Substitutions in a minibinder against TlpA

The target was the thiol:disulfide interchange protein TlpA from Pseudomonadota.

Target sequence: MAFAKTPGEVAVGAVLPDATMTGLTVPYRKLSDFRGKPLIINVWASWCGPCRAEMGSLERLSRLKGASQFTLIGISTDDHPEAALVFVQRTGTSFGHFIDQRLVLENMLGADRLPLTVLVDAQGRVVDKIVGAREWDSPESLKLIGKAFRIRL

Starting binder, 76 residues: QLRLSERDRRIYELIKRQFAELERRHPDNPNVRHAIKRFEYRVEHAKDAAEYIEGLARVLRRAMELVGEEIPRELR

This is the structural model for those sequences.
Amino acid sequence: MAFAKTPGEVAVGAVLPDATMTGLTVPYRKLSDFRGKPLIINVWASWCGPCRAEMGSLERLSRLKGASQFTLIGISTDDHPEAALVFVQRTGTSFGHFIDQRLVLENMLGADRLPLTVLVDAQGRVVDKIVGAREWDSPESLKLIGKAFRIRL
Amino acid sequence: QLRLSERDRRIYELIKRQFAELERRHPDNPNVRHAIKRFEYRVEHAKDAAEYIEGLARVLRRAMELVGEEIPRELR
């Protein structure tokens, strides 16, 4: 059962409204820029131990042959970009990261607990939300993503 | 700005005081800092008094849990 956990949370099955995303490791983008391709959004913070624990698996996921079928981005909820940048460097992730200092995206996505991973289809519809750390390159995770996006990984 | 009953105003002031004390006890703690930002966001964006008070209490309870402090009985 999906509850609104944050002010303005977009429910599973609904289309994400457009929003601006301040760049952390990549230039500024809008959420609408990612339509046309399935999107995985990972919401994290540099002080979040479980976020750190899963980043290696997200990087491995991003390097799979089938990963070209979707886009993976991170959104930091850190107050200070410098701490977020150190986290990215130390976890060694290569995919693009944005920063949500005002917590607009955190609240829109329902990130009451971190990490939160949101699966968004090519039309911008939220397909699933997964709370907590996960081995994102595990067979179970590949099945989850494959089913959600209707793709073969 | 929401209009609060006297009871809800007292609860709000208690939560606000607890955040101030939490920050004092845990200066520069990023979990506490993040919780304070969440508190501020909910003060700005709540749509009704029930969501407002419960949302603020939930943010405080999580913050206290993360730093290993007990939640005041009044806010359970």

All structures here came from modelling, and their effects on binding were computed rather than measured.

1. The first mutant changed binder His45 to Arg and Arg62 to Ile. His45, on helix 2, lay against target Pro7, while Arg62, on helix 3, pressed against the like-charged target Arg113. The complex was predicted to bind far less tightly than the starting baseline. No reliable pose emerged, so neither substitution could be singled out.

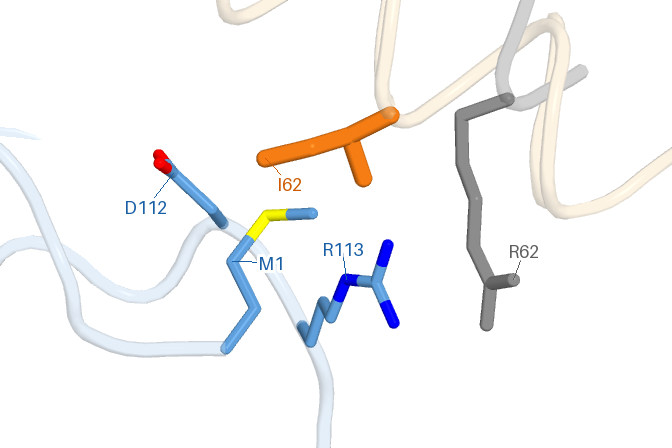
Arg62 to Ile near target Asp112 and Arg113, with the old side chain gray, the new one orange and target residues blue. Throughout, dashed lines are the polar contacts of just the one model drawn; some don't hold up in repeat predictions, and the text doesn't count them.

2. Next came Asn31 to His, Arg42 to Phe and Arg58 to Gly. Asn31 rested on target Trp47, Arg42 touched target Pro7 and formed a salt bridge with Asp112, and Arg58 grazed target Lys5 and Asp112. The set was computed to reduce affinity. His31 kept Trp47 and Phe42 covered Thr6 and Pro7, but the salt bridge was gone, Gly58 made no lasting contact, and binder Arg38 lost its hydrogen bond to the target Ala111 backbone. Losing both arginines near Asp112 may have outweighed the new packing.

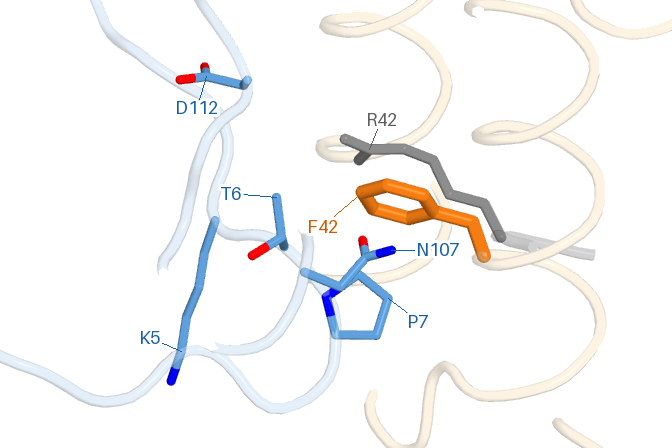
Arg42 to Phe among target Thr6, Pro7 and Asp112.

3. Asn31 to His and Arg42 to Phe, at target Trp47 and Pro7/Asp112 respectively, were now joined by Ile11 to Lys, off the interface on helix 1. The combination was predicted to be unfavorable for binding. His31 and Phe42 sat as before, and Lys11 stayed clear of the target. Since Arg58 was intact, Gly58 was probably not the whole problem earlier.

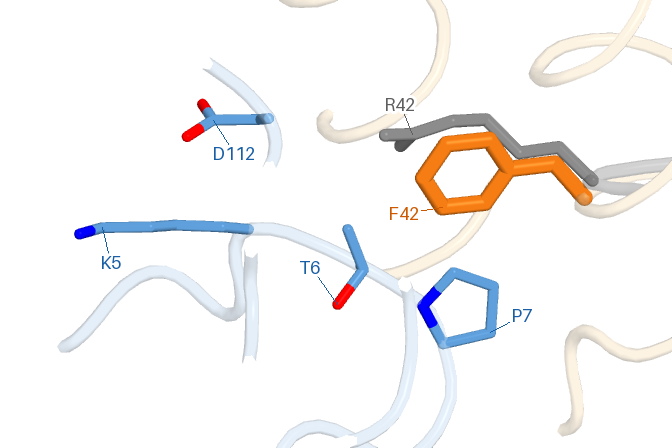
Arg42 to Phe beside target Lys5, Thr6, Pro7 and Asp112.

4. On helix 2, His34 went to Ser and Tyr41 to Gln. His34 contacted target Trp47 and Leu103 and hydrogen-bonded to Glu106, while Tyr41 lay against target Pro7, Val104 and Asn107. Modelled binding was much weaker than the baseline's. The binder could not be placed with confidence, plausibly because smaller polar side chains cannot cover the nonpolar surface those rings did.

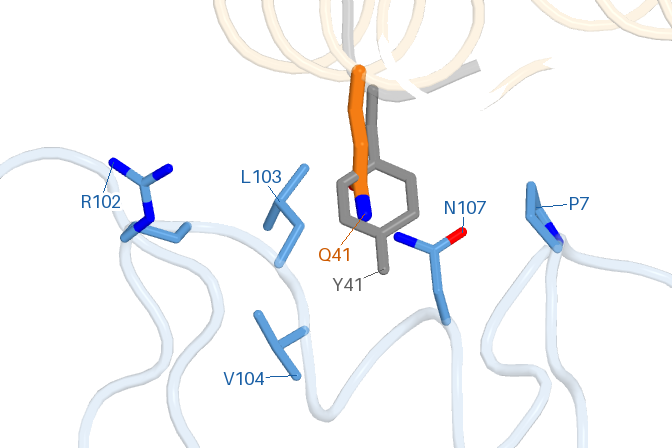
Tyr41 to Gln, overlaid on the earlier pose, near target Pro7, Val104 and Asn107.

5. His34 to Phe and Arg42 to Ile replaced the binder's partners for target Glu106 and Asp112. The pair was predicted to be strongly affinity-reducing, and its pose was uncertain. Phenylalanine keeps a ring but cannot hydrogen-bond, and isoleucine has no charge, so both acids may have been left poorly satisfied.

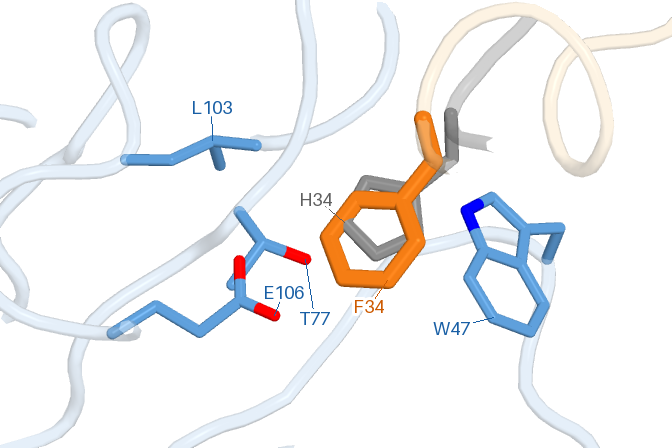
His34 to Phe among target Trp47, Thr77, Leu103 and Glu106.

6. This mutant combined Lys37 to Glu, Tyr41 to Trp and Glu65 to Asp. Lys37 formed a salt bridge with target Asp79 and a hydrogen bond to the Gln101 backbone, Tyr41 occupied the target's Pro7/Asn107 patch, and Glu65, on helix 3, brushed target Arg113. The changes were computed to be very unfavorable, with no dependable docking. An acid facing Asp79 should be repelled, although the bulkier ring may also have mattered.

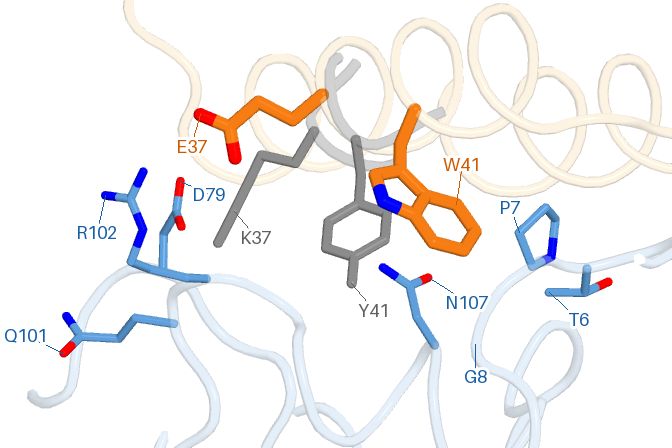
Tyr41 to Trp and Lys37 to Glu near target Pro7, Asp79, Gln101 and Asn107.

7. Lys37 to Leu accompanied Arg58 to Lys and Glu65 to Gln. Lys37 held target Asp79 and Gln101, whereas the helix 3 residues only skimmed the target's Lys5, Asp112 and Arg113. The complex was expected to be far weaker than the baseline, and its arrangement was unresolved. Leucine can make neither of the lysine's polar bonds, which made it the likeliest cause.

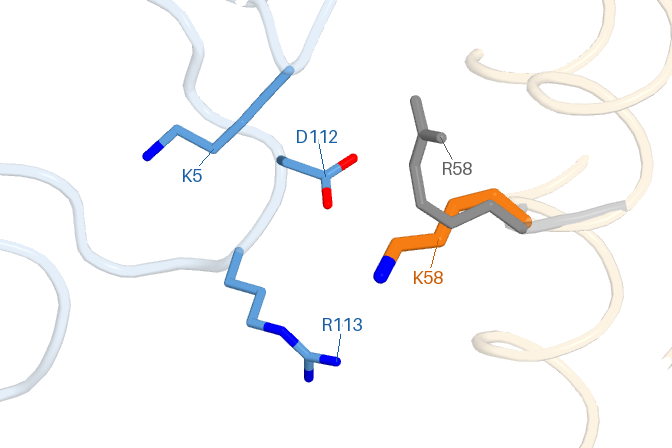
Arg58 to Lys, overlaid on the earlier pose, near target Lys5, Asp112 and Arg113.

8. Asn29 to Asp, in a loop without steady target contact, was combined with Asn31 to His at target Trp47 and Arg62 to Ile at target Arg113. The set was predicted to enhance affinity greatly and became the baseline. Asp29 remained off the target, His31 stayed on Trp47, and Ile62 nestled against Asp112 and Arg113. Replacing a repulsive charge with nonpolar packing probably helped, though it was not tested alone. In hindsight, His45 to Arg looked the likelier liability in mutant 1.

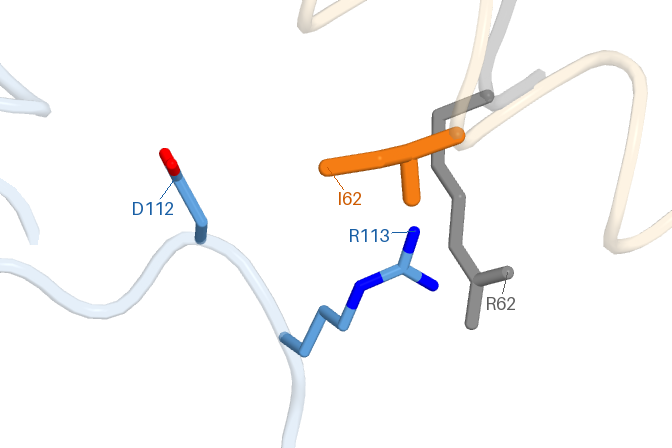
Arg62 to Ile beside target Asp112 and Arg113.

9. Lys37 to Leu was paired with Glu65 to Ala. Lys37 still engaged target Asp79 and Gln101, and in this baseline Glu65 formed a salt bridge with target Arg113. The pair was predicted to be highly unfavorable. No trustworthy pose remained, perhaps because ion pairs on both helices were removed together.

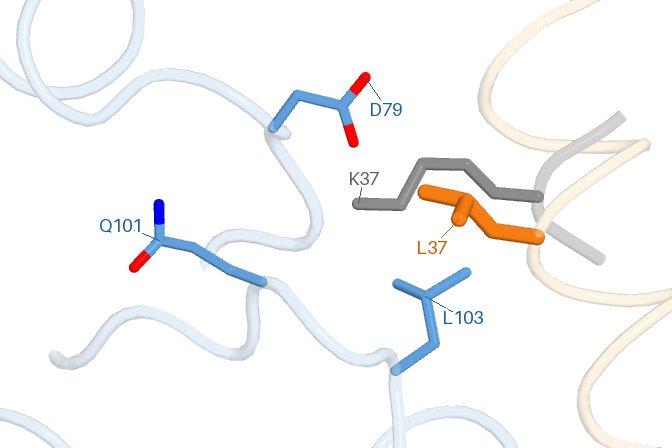
Lys37 to Leu near target Asp79, Gln101 and Leu103.

10. Arg42 became Lys and Arg58 became Asn. Both arginines now formed salt bridges with target Asp112, and Arg42 also touched target Pro7 and hydrogen-bonded to the Lys5 backbone. The modelled complex bound less tightly than the baseline. Lys42 hydrogen-bonded to target Thr6 and Asn107 instead, Asn58 hardly reached Asp112, and binder Tyr41 and His45 came off Pro7. The new hydrogen bonds apparently did not repay the lost charge pairing and packing.

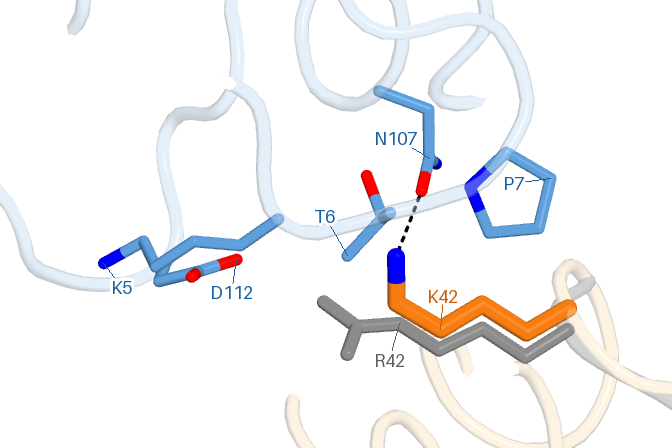
Arg42 to Lys among target Thr6, Pro7, Asn107 and Asp112.

11. Ile36 to Lys, at a helix 2 position off the interface, came with Arg42 to Phe, where the arginine touched target Lys5, Pro7 and Asp112. The pair was computed to be affinity-enhancing and was carried forward. Phe42 lay over Thr6 and Pro7, binder Tyr52 also reached Pro7, and binder Arg38 gained a salt bridge with Asp112 and packing against target Glu106 while losing its bond to Ala111. With Arg38 and Arg58 serving the acid, a ring at 42 may have become affordable, unlike in mutants 2 and 3. Lys36 made no steady contact, and its contribution was unclear.

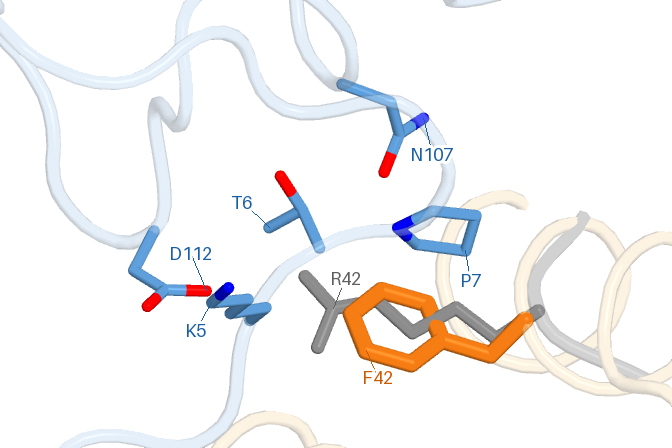
Arg42 to Phe near target Thr6, Pro7, Asn107 and Asp112.

12. Ala46 to Ile altered a loop residue with no steady contact, and Tyr52 to Leu a helix 3 residue resting on target Pro7. Together they were predicted to favor binding, and they entered the baseline. Ile46 took over at Pro7, Leu52 left the target, and binder Ala50, Glu51 and Glu54 settled against target Phe3. This broader coverage seemingly outweighed the loss of Arg38's salt bridge and Arg58's packing at target Asp112.

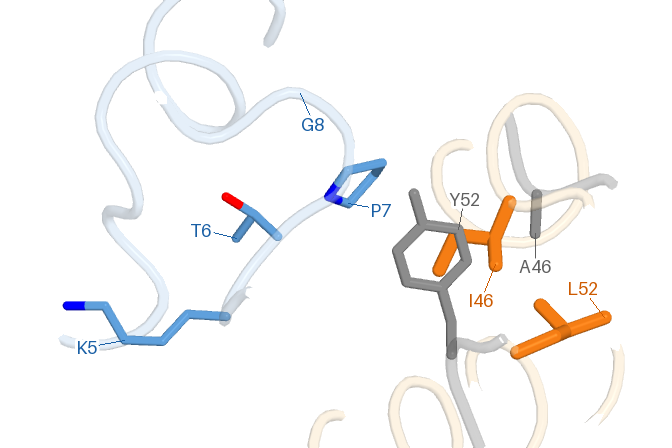
Tyr52 to Leu and Ala46 to Ile beside target Thr6, Pro7 and Gly8.

13. The substitutions here were Arg38 to Val, Ala50 to Ile and Glu54 to Arg. Arg38 formed a salt bridge with target Glu106 and a hydrogen bond to the Asp112 backbone, and the other two bordered target Phe3. Predicted binding fell far below the baseline, without a credible pose. Valine offers neither the reach nor the charge for Glu106, and larger side chains may have crowded Phe3.

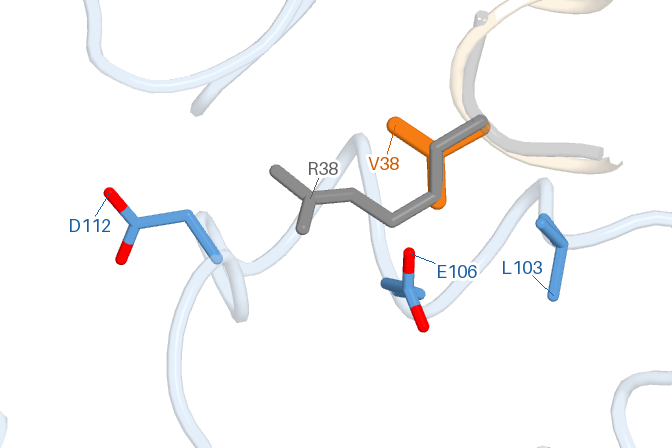
Arg38 to Val, overlaid on the earlier pose, near target Leu103, Glu106 and Asp112.

14. Arg38 to His, Ala50 to Glu and Glu65 to Tyr changed the residues facing target Glu106/Asp112, Phe3 and Arg113, respectively. The computed effect was strongly affinity-reducing. His38 hydrogen-bonded to Glu106 but missed Asp112, Glu50 kept Phe3, and Tyr65 lost Arg113. Binder His34 also slipped off target Thr77 and Leu103, and Lys37 lost its bond to Gln101. Giving up the salt bridges probably loosened the neighboring contacts too.

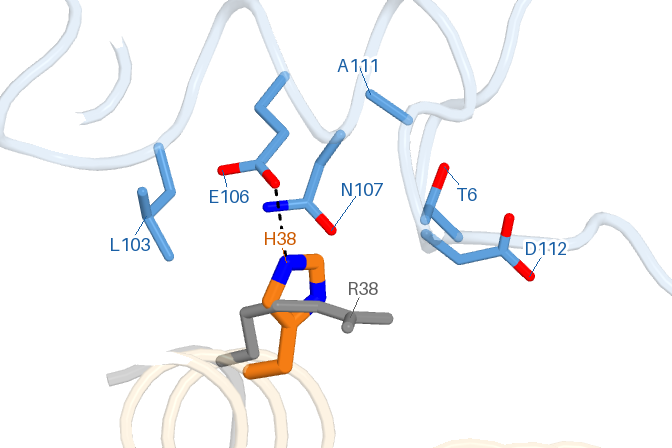
Arg38 to His among target Leu103, Glu106, Asn107 and Asp112.

15. Pro30, against target Trp47, went to Met, and Tyr41, against target Pro7, Leu103 and Asn107, went to Trp. The pair was predicted to be very unfavorable. Met30 kept Trp47, while Trp41 kept Asn107 and hydrogen-bonded to the target Arg102 backbone but left Pro7 and Leu103. Binder His34 lost Leu103 and His45 lost Pro7, although Glu51 reached Pro7 and Arg38 found new polar bonds. The larger ring likely fitted poorly and displaced its neighbors.

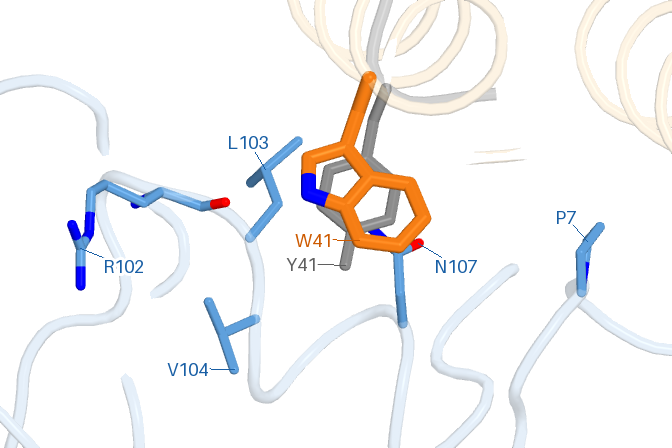
Tyr41 to Trp near target Pro7, Arg102, Leu103 and Asn107.

16. Phe42 to Arg, Ile46 to Ala and Ile62 to Arg restored starting residues. Phe42 and Ile46 covered target Pro7, and Ile62 lay against target Asp112 and Arg113. The complex was modelled as binding far less tightly than the baseline. Arg42 touched Pro7 and hydrogen-bonded to target Thr6 without regaining Asp112, Ala46 scarcely met Pro7, and Arg62 again faced a like charge. Binder Lys37 lost its salt bridge, and packing at target Leu103 and Phe3 thinned. This supported the nonpolar residues as a group.

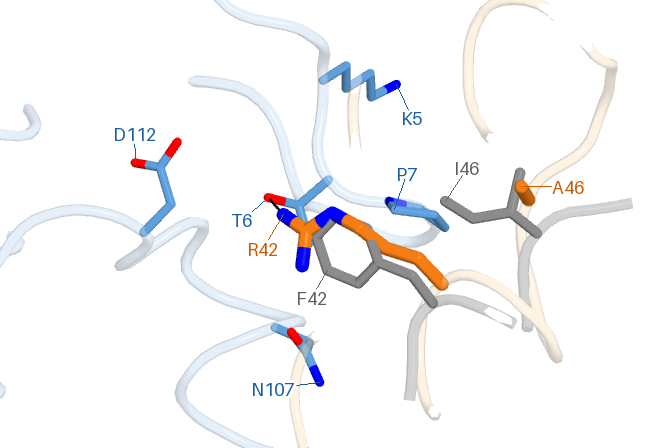
Phe42 to Arg and Ile46 to Ala near target Thr6, Pro7 and Asp112.

17. On helix 3, Ala50 to Arg and Ile62 to Pro replaced contacts with target Phe3 and Asp112/Arg113. The pair was predicted to reduce affinity sharply. Neither new residue held the target, the pose shifted, binder Glu51 and Glu54 left Phe3, and Tyr41 left target Leu103. Proline may have distorted the helix, and arginine may have been too large beside Phe3.

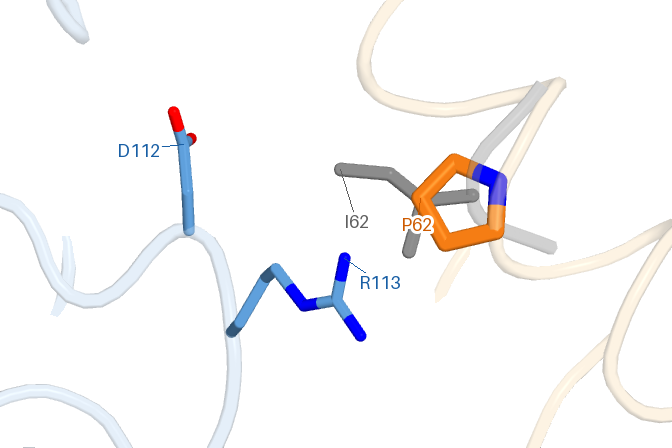
Ile62 to Pro beside target Asp112 and Arg113.

18. Pro30 to Ala, Arg38 to Leu and Tyr41 to Lys all fell on helix 2, where the old residues met target Trp47, Glu106/Asp112 and Pro7/Leu103/Asn107, respectively. The set was computed to be highly unfavorable and gave no convincing pose. It presumably mismatched the surface, offering a hydrocarbon to the acids and a charge to a largely nonpolar patch.

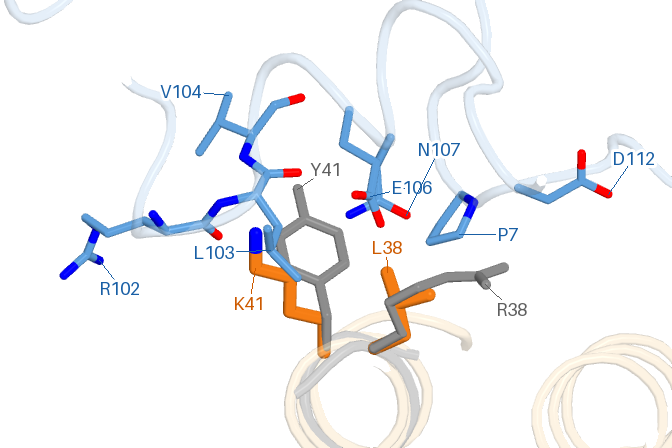
Arg38 to Leu and Tyr41 to Lys, overlaid on the earlier pose, near target Pro7, Leu103, Glu106 and Asp112.

The best design was mutant 12, with a confidently modelled interface and far better predicted binding than the start. It carried Asn29 to Asp, Asn31 to His, Ile36 to Lys, Arg42 to Phe, Ala46 to Ile, Tyr52 to Leu and Arg62 to Ile.

Final sequence: QLRLSERDRRIYELIKRQFAELERRHPDDPHVRHAKKRFEYFVEHIKDAAELIEGLARVLRIAMELVGEEIPRELR

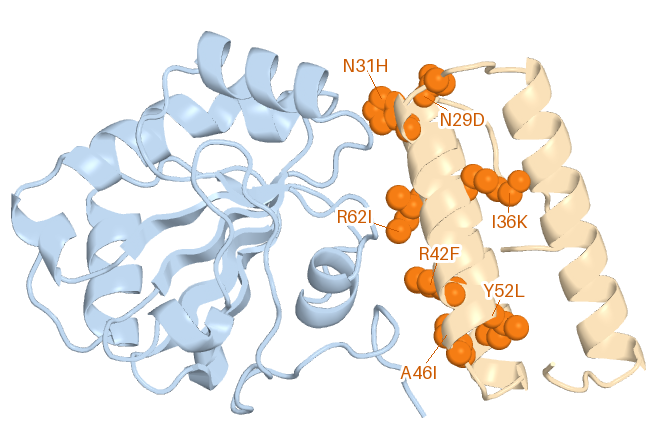
The final complex, with the target pale blue, the binder pale orange and side chains that differ from the start as orange spheres.

No substitution was tested alone, so the lessons rest on combinations. The predictions favored a binder helix 2 that matched the target's acids with polar partners: His34 and Arg38 at Glu106, and Lys37 at Asp79, joined there by Arg33. Around these, they favored nonpolar coverage, with Pro30, His31 and His34 against target Trp47, and Tyr41, Phe42, His45 and Ile46 around target Pro7. On helix 3, they favored a small Ala50 beside target Phe3, Arg58 pairing with target Asp112, and a nonpolar Ile62 and acidic Glu65 at target Arg113.

The predictions disfavored every mutant that replaced binder His34, Lys37, Arg38 or Tyr41, even when another ring was offered. They also argued against a positive charge or proline at binder position 62, and against giving up Arg42 unless other side chains could satisfy target Asp112.